# Designing a minibinder for a Prevotella TonB-dependent outer membrane receptor

Target sequence: MMADLVRLLREGGYSCVLQKDGEVRTFHRRGVIDLYTLLVEDPGYMRNALLADKVIGKGAAAVVATAGVKEVYAEVISLPAVNLLRQAGVSVSWGERVSAIRNRAGDGWCPLETACREASTAEEAMPVVDGFVKRMFPDLAIKVNV

Starting minibinder: QNVREFSEEEYALARETFKELDKLPDKDDFDKALDIIRKELKKRMKEAGLGGEFSDADAQYFADAYAAFR

Backbone model:
């Protein structure tokens, strides 16, 4: 089953393929926006889903874990993301594991990877992701009035 | 790389710049869009009197942040 999603990811040129209850969805955007939006707009939708993704860092891992995804494959994954997913009980596999997701220049960490550096669990990381989104993309931030 | 603390005014200008980029009808070349973000941020910060504090590295950070989300 995951093998079918990985094949689709590679052959279809998608950034992300999600399977929920036998239905497959595909995404093209490079960042975490599609997964974040799914979580915010329908928090239960991804529960027990299968996810194949091109690149997963710690921030995306926090979203995936919070969403209750069952199994994840990533072509490229960072060690902090692996640790976070495993700690949350998410089954994870990968093509390549790296020490951290890098910025485009390759001379430092991706900003989201950096922002999540000190979080040890999805519960700790998710507020960091929310803050990252709220500061820069408030129209997509969690609209929960607490 | 360590990220400096940005002021609320700097975040506000970045948010407005991101909104303007999201309005563009065609984002087929994502790398060009990120270049536009860097240049526009520098321009807007300078116009707001923040040019002495807002560096090229700061603009690159925001472009990378946009890329990490979008």
């Amino acid at each position: 089953m995951m093998a079918d999603l990985v094949r689709l990811l590679r052959e279809g040129g998608y950034s992300c393929v999600l399977q929920k209850d036998g239905e497959v969805r595909t995404f093209h955007r490079r960042g975490v926006i599609d997964l974040y939006t799914l979580l915010v707009e329908d928090p239960g939708y991804m529960r027990n889903a299968l996810l194949a993704d091109k690149v997963i860092g710690k921030g995306a891992a926090a979203v995936v874990a919070t969403a209750g995804v069952k199994e994840v494959y990533a072509e490229v994954i960072s060690l902090p993301a692996v640790n976070l997913l495993r700690q949350a009980g998410v089954s994870v596999s990968w093509g390549e594991r790296v020490s951290a997701i890098r910025n485009r220049a390759g001379d430092g960490w991706c900003p989201l990877e950096t922002a999540c550096r000190e979080a040890s669990t999805a519960e700790e990381a998710m507020p960091v992701v929310d803050g990252f989104v709220k500061r820069m993309f408030p129209d997509l931030a969690i609209k929960v009035n607490v | 790389q360590n990220v400096r603390e940005f002021s609320e005014e700097e975040y506000a200008l970045a948010r407005e710049t991101f909104k303007e980029l999201d309005k563009l009808p065609d984002k087929d070349d994502f790398d060009k869009a990120l270049d536009i973000i860097r240049k526009e941020l520098k321009k807007r910060m300078k116009e707001a009197g923040l040019g002495g504090e807002f560096s090229d590295a700061d603009a690159q950070y925001f472009a990378d942040a946009y890329a990490a989300f979008r």

All structures and effects on binding described here are computed estimates, and none has been tested in the lab.

## Step 1

Q: What happens with F18->A + A65->Y?

A: The pair comes out far behind the starting design in the prediction. In binder helix 1, F18 had rested against target M136 and F137, while A65 in helix 3 met target P111 and M136. The variant has no reliable modeled placement. Lost hydrophobic surface, crowding by tyrosine, or both could be responsible.

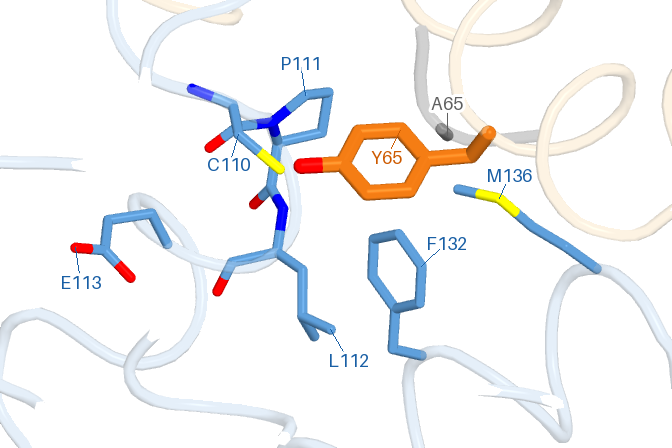
A65->Y, overlaid on the earlier pose near target P111, F132 and M136, with the old side chain gray, the new one orange and the target blue. Throughout, dashed lines are the polar contacts of just the one model drawn; a bond that most other predictions lack is treated as absent in the text.

## Step 2

Q: How does Y66->H fare?

A: It comes out behind in the prediction. Both rings touch target F137 from helix 3, but the smaller, more polar histidine may suit that partner less well. Binder F69 also shifts toward target L112 and F132, losing its backbone hydrogen bond to V32 and its side-chain contacts with I33 and Y36.

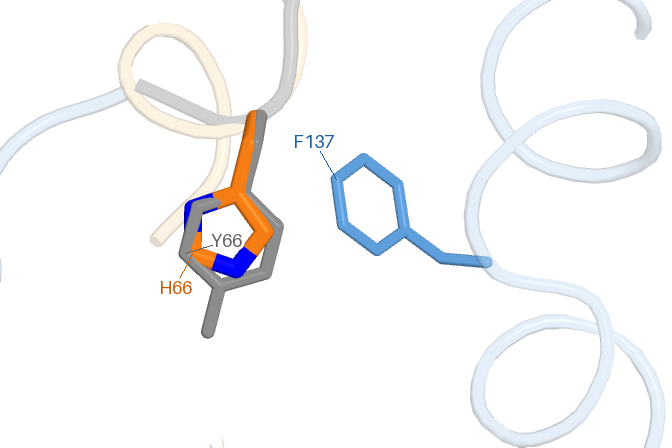
Y66->H beside target F137.

## Step 3

Q: What about Y11->F + L13->I, both in helix 1?

A: The prediction is about level, and the starting design remains the current lead. Phenylalanine lies against target R135 and M136 just as tyrosine did, suggesting that the hydroxyl adds little. Neither residue at binder position 13 makes lasting contact with the target.

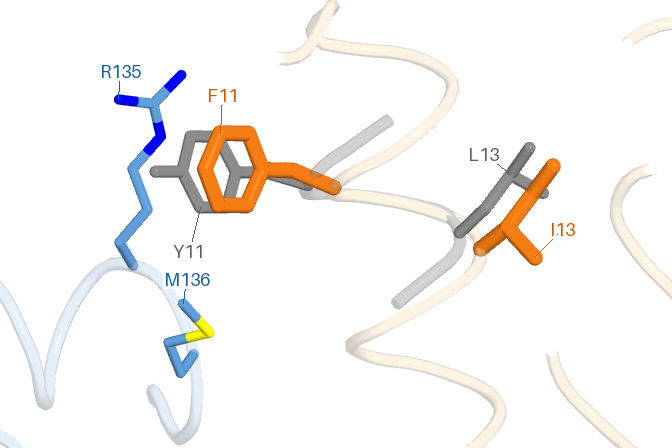
Y11->F + L13->I, with target R135 and M136.

## Step 4

Q: What does D64->A do?

A: It lands far behind in the prediction. Aspartate in helix 3 had sat against target N103 and P111; with alanine, the binder cannot be placed with confidence. A short polar side chain may matter beside this target loop.

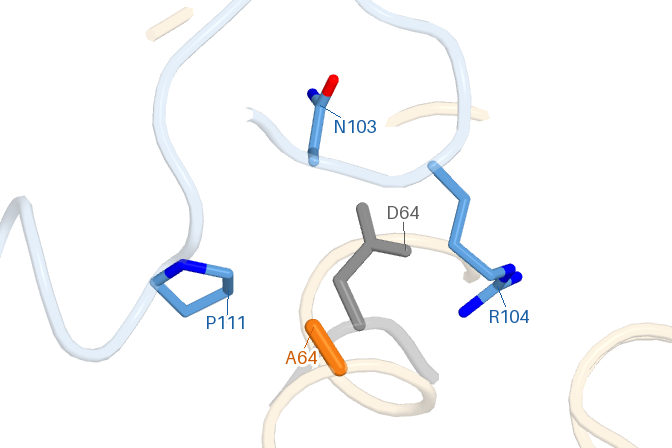
D64->A, overlaid on the earlier pose near target N103, R104 and P111.

## Step 5

Q: And D64->L?

A: This also comes out far behind in the prediction, again with an uncertain binding position. Leucine has roughly the shape of aspartate, so bulk alone seems insufficient beside target N103 and P111. Both substitutions remove the carboxylate, which points to a role for polarity or charge.

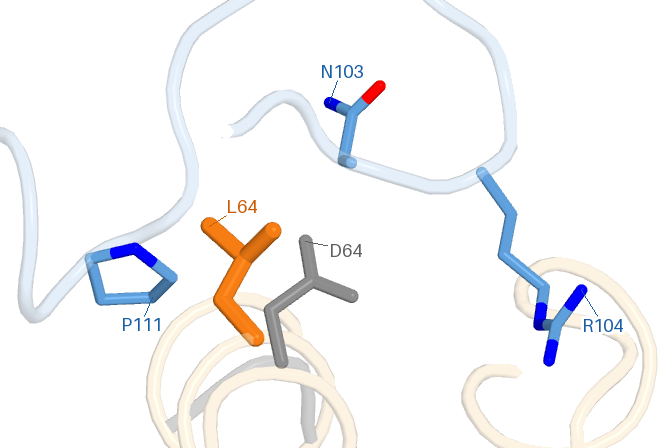
D64->L near target N103, R104 and P111.

## Step 6

Q: What follows from F30->M in helix 2?

A: The variant comes out ahead in the prediction and becomes the current lead. Phenylalanine had leaned on target R30, whereas methionine meets target R104. Its flexible chain may fit well along the arginine's hydrocarbon stem.

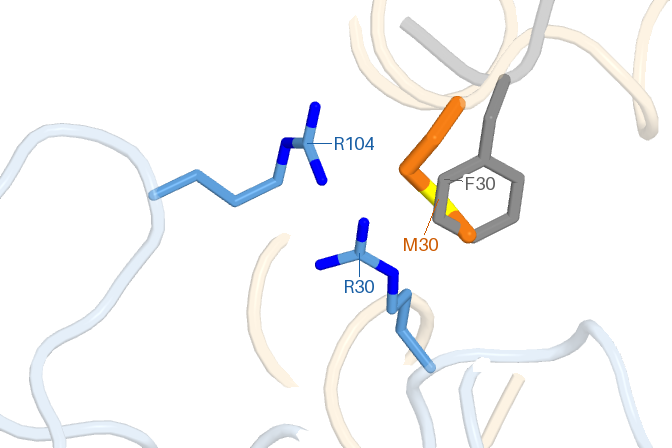
F30->M with target R30 and R104.

## Step 7

Q: How does Q1->L + F69->I compare?

A: The prediction puts the pair ahead, and both substitutions join M30 in the current lead. At the binder's N-terminus, glutamine had hydrogen-bonded to target W109 and T114; leucine instead rests against W109 and R117.

In helix 3, isoleucine keeps the backbone hydrogen bonds to target V32 and I33. Its side chain gives up V32 and L140, retains I33, V133 and F137, and adds F132 and M136. A compact, branched residue may suit this hydrophobic patch, though neither substitution can be credited alone.

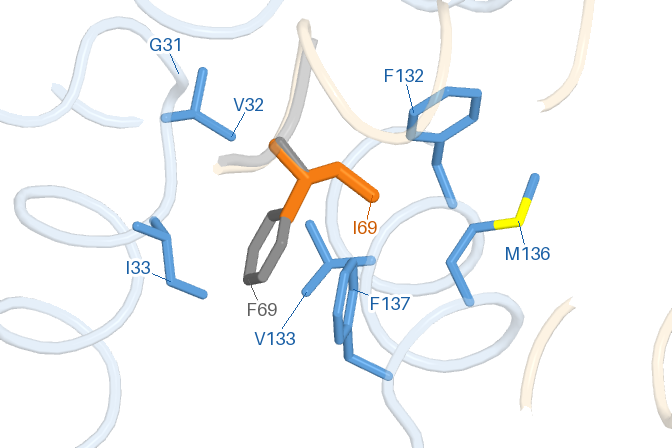
F69->I among target V32, I33, F132, V133, M136 and F137.

## Step 8

Q: Where does F18->L + M30->L leave the design?

A: It ends up behind the current lead in the prediction. L18 only grazes target M136 and F137, where phenylalanine had sat firmly, and L30 lacks methionine's contact with target R104. Binder R15 also loses its hydrogen bond to the target's R135 backbone. Either leucine may lack the necessary reach.

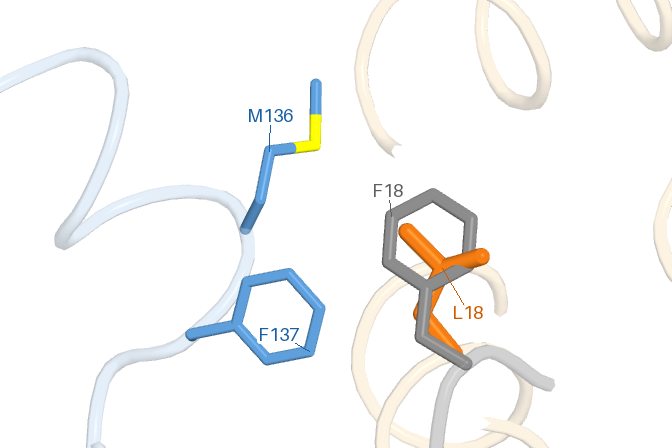
F18->L beside target M136 and F137.

## Step 9

Q: What does F18->W bring?

A: Tryptophan comes out behind in the prediction. It touches target M136 and F137 as phenylalanine does, so the contacts don't explain the difference. The larger ring may simply fit less comfortably.

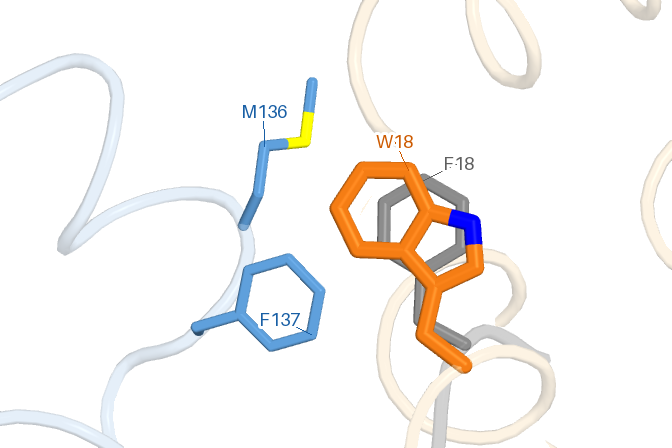
F18->W beside target M136 and F137.

## Step 10

Q: What is the effect of R15->M in helix 1?

A: The design slips behind in the prediction. Methionine retains contact with target M136 and P138 but loses R135, including arginine's hydrogen bond to that residue's backbone. A new salt bridge between binder D35 and target R104 apparently doesn't compensate, suggesting that position 15 benefits from a hydrogen-bond donor.

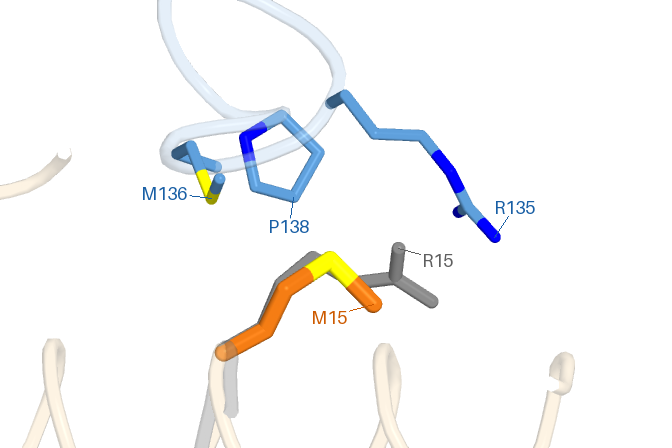
R15->M with target R135, M136 and P138.

## Step 11

Q: How does L1->Q + A68->Y turn out?

A: It comes out far behind in the prediction. The restored glutamine touches target R117 but loses W109. In helix 3, tyrosine spreads across target V32, P111, L112 and F132, yet the backbone hydrogen bonds from binder positions 68 and 69 to V32 disappear. The ring may pry the helix away, although its effect isn't isolated from the change at position 1.

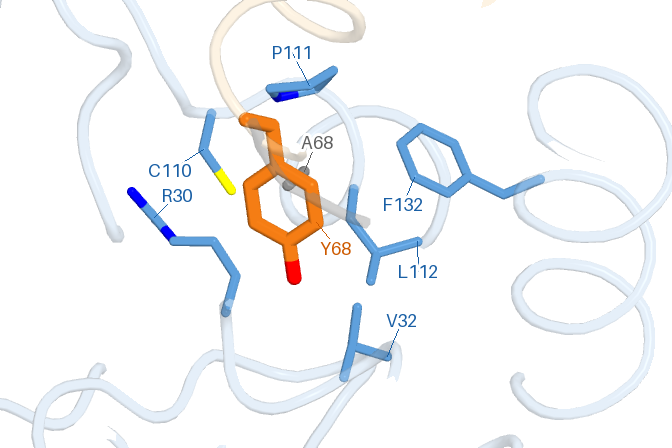
A68->Y among target V32, P111, L112 and F132.

## Step 12

Q: What happens with A65->G?

A: The prediction is essentially unchanged, so alanine stays. Its methyl group sits against target P111 and F132, while glycine merely brushes these and M136. Binder Y61 gains contact with M136 as binder Y11 loses it. The methyl group appears to contribute little.

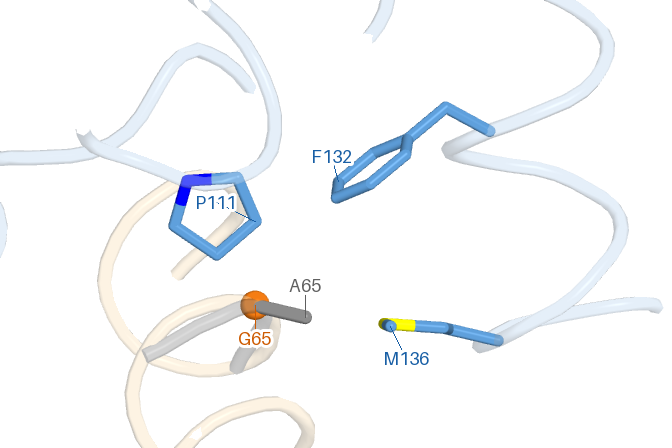
A65->G near target P111, F132 and M136.

## Step 13

Q: What comes of L1->Y + Y11->Q?

A: The pair finishes about even in the prediction and isn't carried forward. Y1 gives up leucine's contacts with target W109 and R117. Q11 leaves target M136 but stays against R135 and hydrogen-bonds to its backbone, while binder E8 loses a salt bridge to R135. The gain and losses may offset each other.

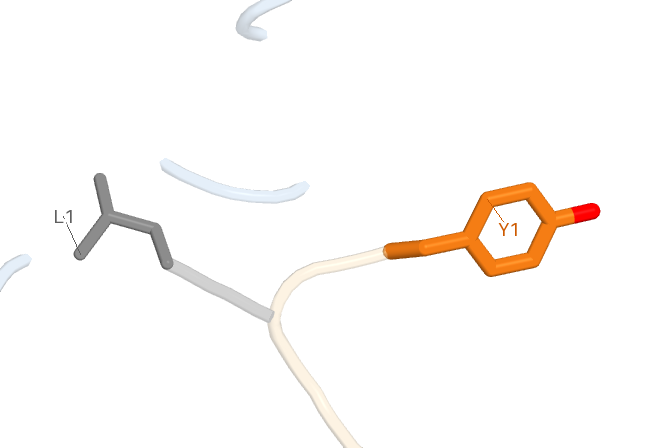
L1->Y, with the old binder overlaid on the new pose and no target residue near enough to draw.

## Step 14

Q: How does F18->A do on its own?

A: It comes out behind in the prediction. Alanine still touches target F137 but no longer reaches M136, and binder Y11 loses M136 too. The phenyl ring probably helps seat helix 1. The larger setback in step 1 may therefore have involved Y65, although that was on a different background.

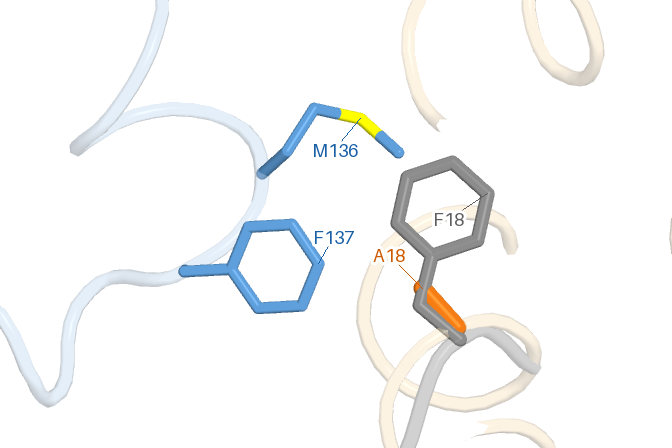
F18->A beside target M136 and F137.

## Step 15

Q: What about A65->V?

A: Valine comes out ahead in the prediction and is carried into the current lead. It keeps alanine's partners, target P111 and F132, and binder A68 now meets F132 as well. Since glycine was level with alanine, the gain may come from filling space that neither reaches, without the bulk of tyrosine.

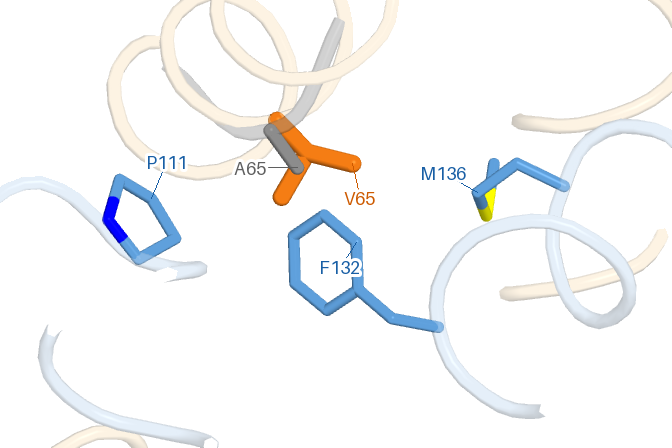
A65->V with target P111, F132 and M136.

## Step 16

Q: What does I69->Q change?

A: The design drops far behind in the prediction. Glutamine touches target G31, I33 and F137 and hydrogen-bonds to the V32 backbone, but loses F132, M136 and the backbone bond to I33. Binder F18 also parts from target F137. A polar amide seems poorly suited to the patch that accommodated phenylalanine and isoleucine.

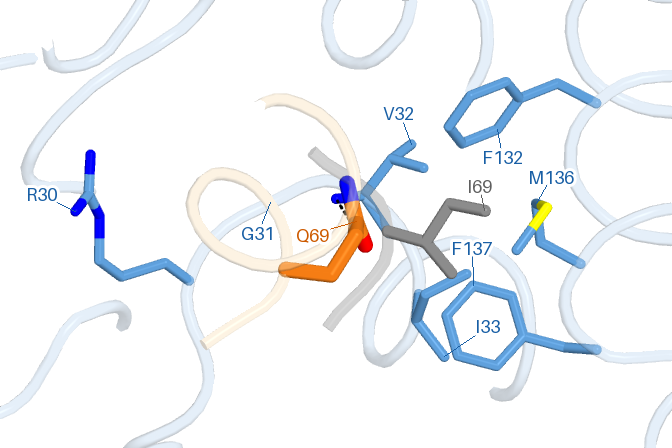
I69->Q among target G31, V32, I33, F132, M136 and F137.

## Step 17

Q: How does Y11->I + F18->Y fare?

A: The prediction places it behind the current lead. I11 keeps target R135 but loses M136, and binder R15 no longer lies against R135. Y18 retains phenylalanine's contacts with target M136 and F137. Either the smaller residue at 11 or the added hydroxyl at 18 could be the cause.

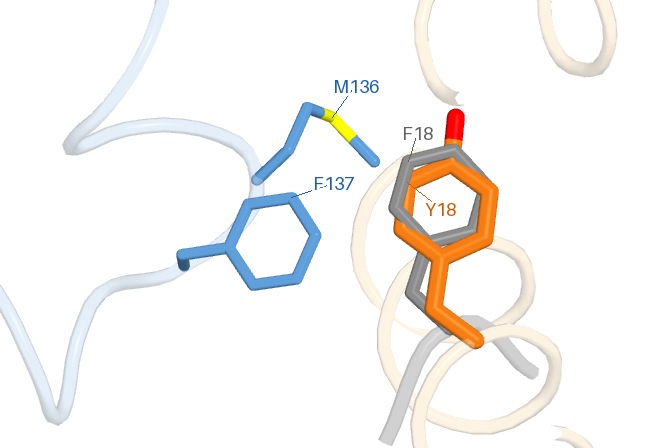
F18->Y beside target M136 and F137.

## What this target wants

The best design overall is the lead from step 15, carrying Q1->L + F30->M + A65->V + F69->I. It comes out far ahead of the start in the prediction, with a confidently modeled interface.

Final sequence: LNVREFSEEEYALARETFKELDKLPDKDDMDKALDIIRKELKKRMKEAGLGGEFSDADAQYFADVYAAIR

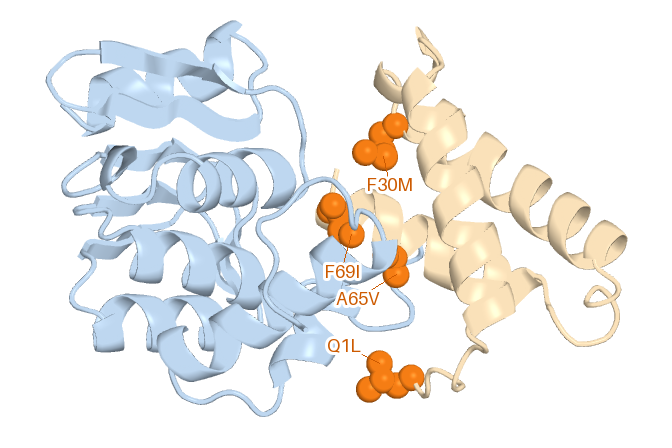
The final complex, with the target pale blue, the binder pale orange and the side chains that differ from the start as orange spheres.

The predictions favor well-fitted hydrophobic side chains around target I33, P111, F132, M136 and F137. Binder helix 3 supplies V65, Y66 and I69, while the backbone at 68 and 69 hydrogen-bonds to the target around V32 and I33. In helix 1, phenylalanine is preferred at 18: alanine and tryptophan trail it, as do the pairs containing leucine or tyrosine.

At the edges, the predictions favor binder R15 for its hydrogen bond to the target's R135 backbone, and D64 beside target P111. Methionine is preferred at binder position 30, though its direct contact doesn't persist in the final model, where binder D31 and L34 engage target R104. Positions 1 and 11 appear more tolerant.

The substitutions to avoid, by these estimates, are nonpolar residues at 15 or 64, histidine at 66, glutamine at 69 and probably large rings at 65 or 68, which were only tried in pairs.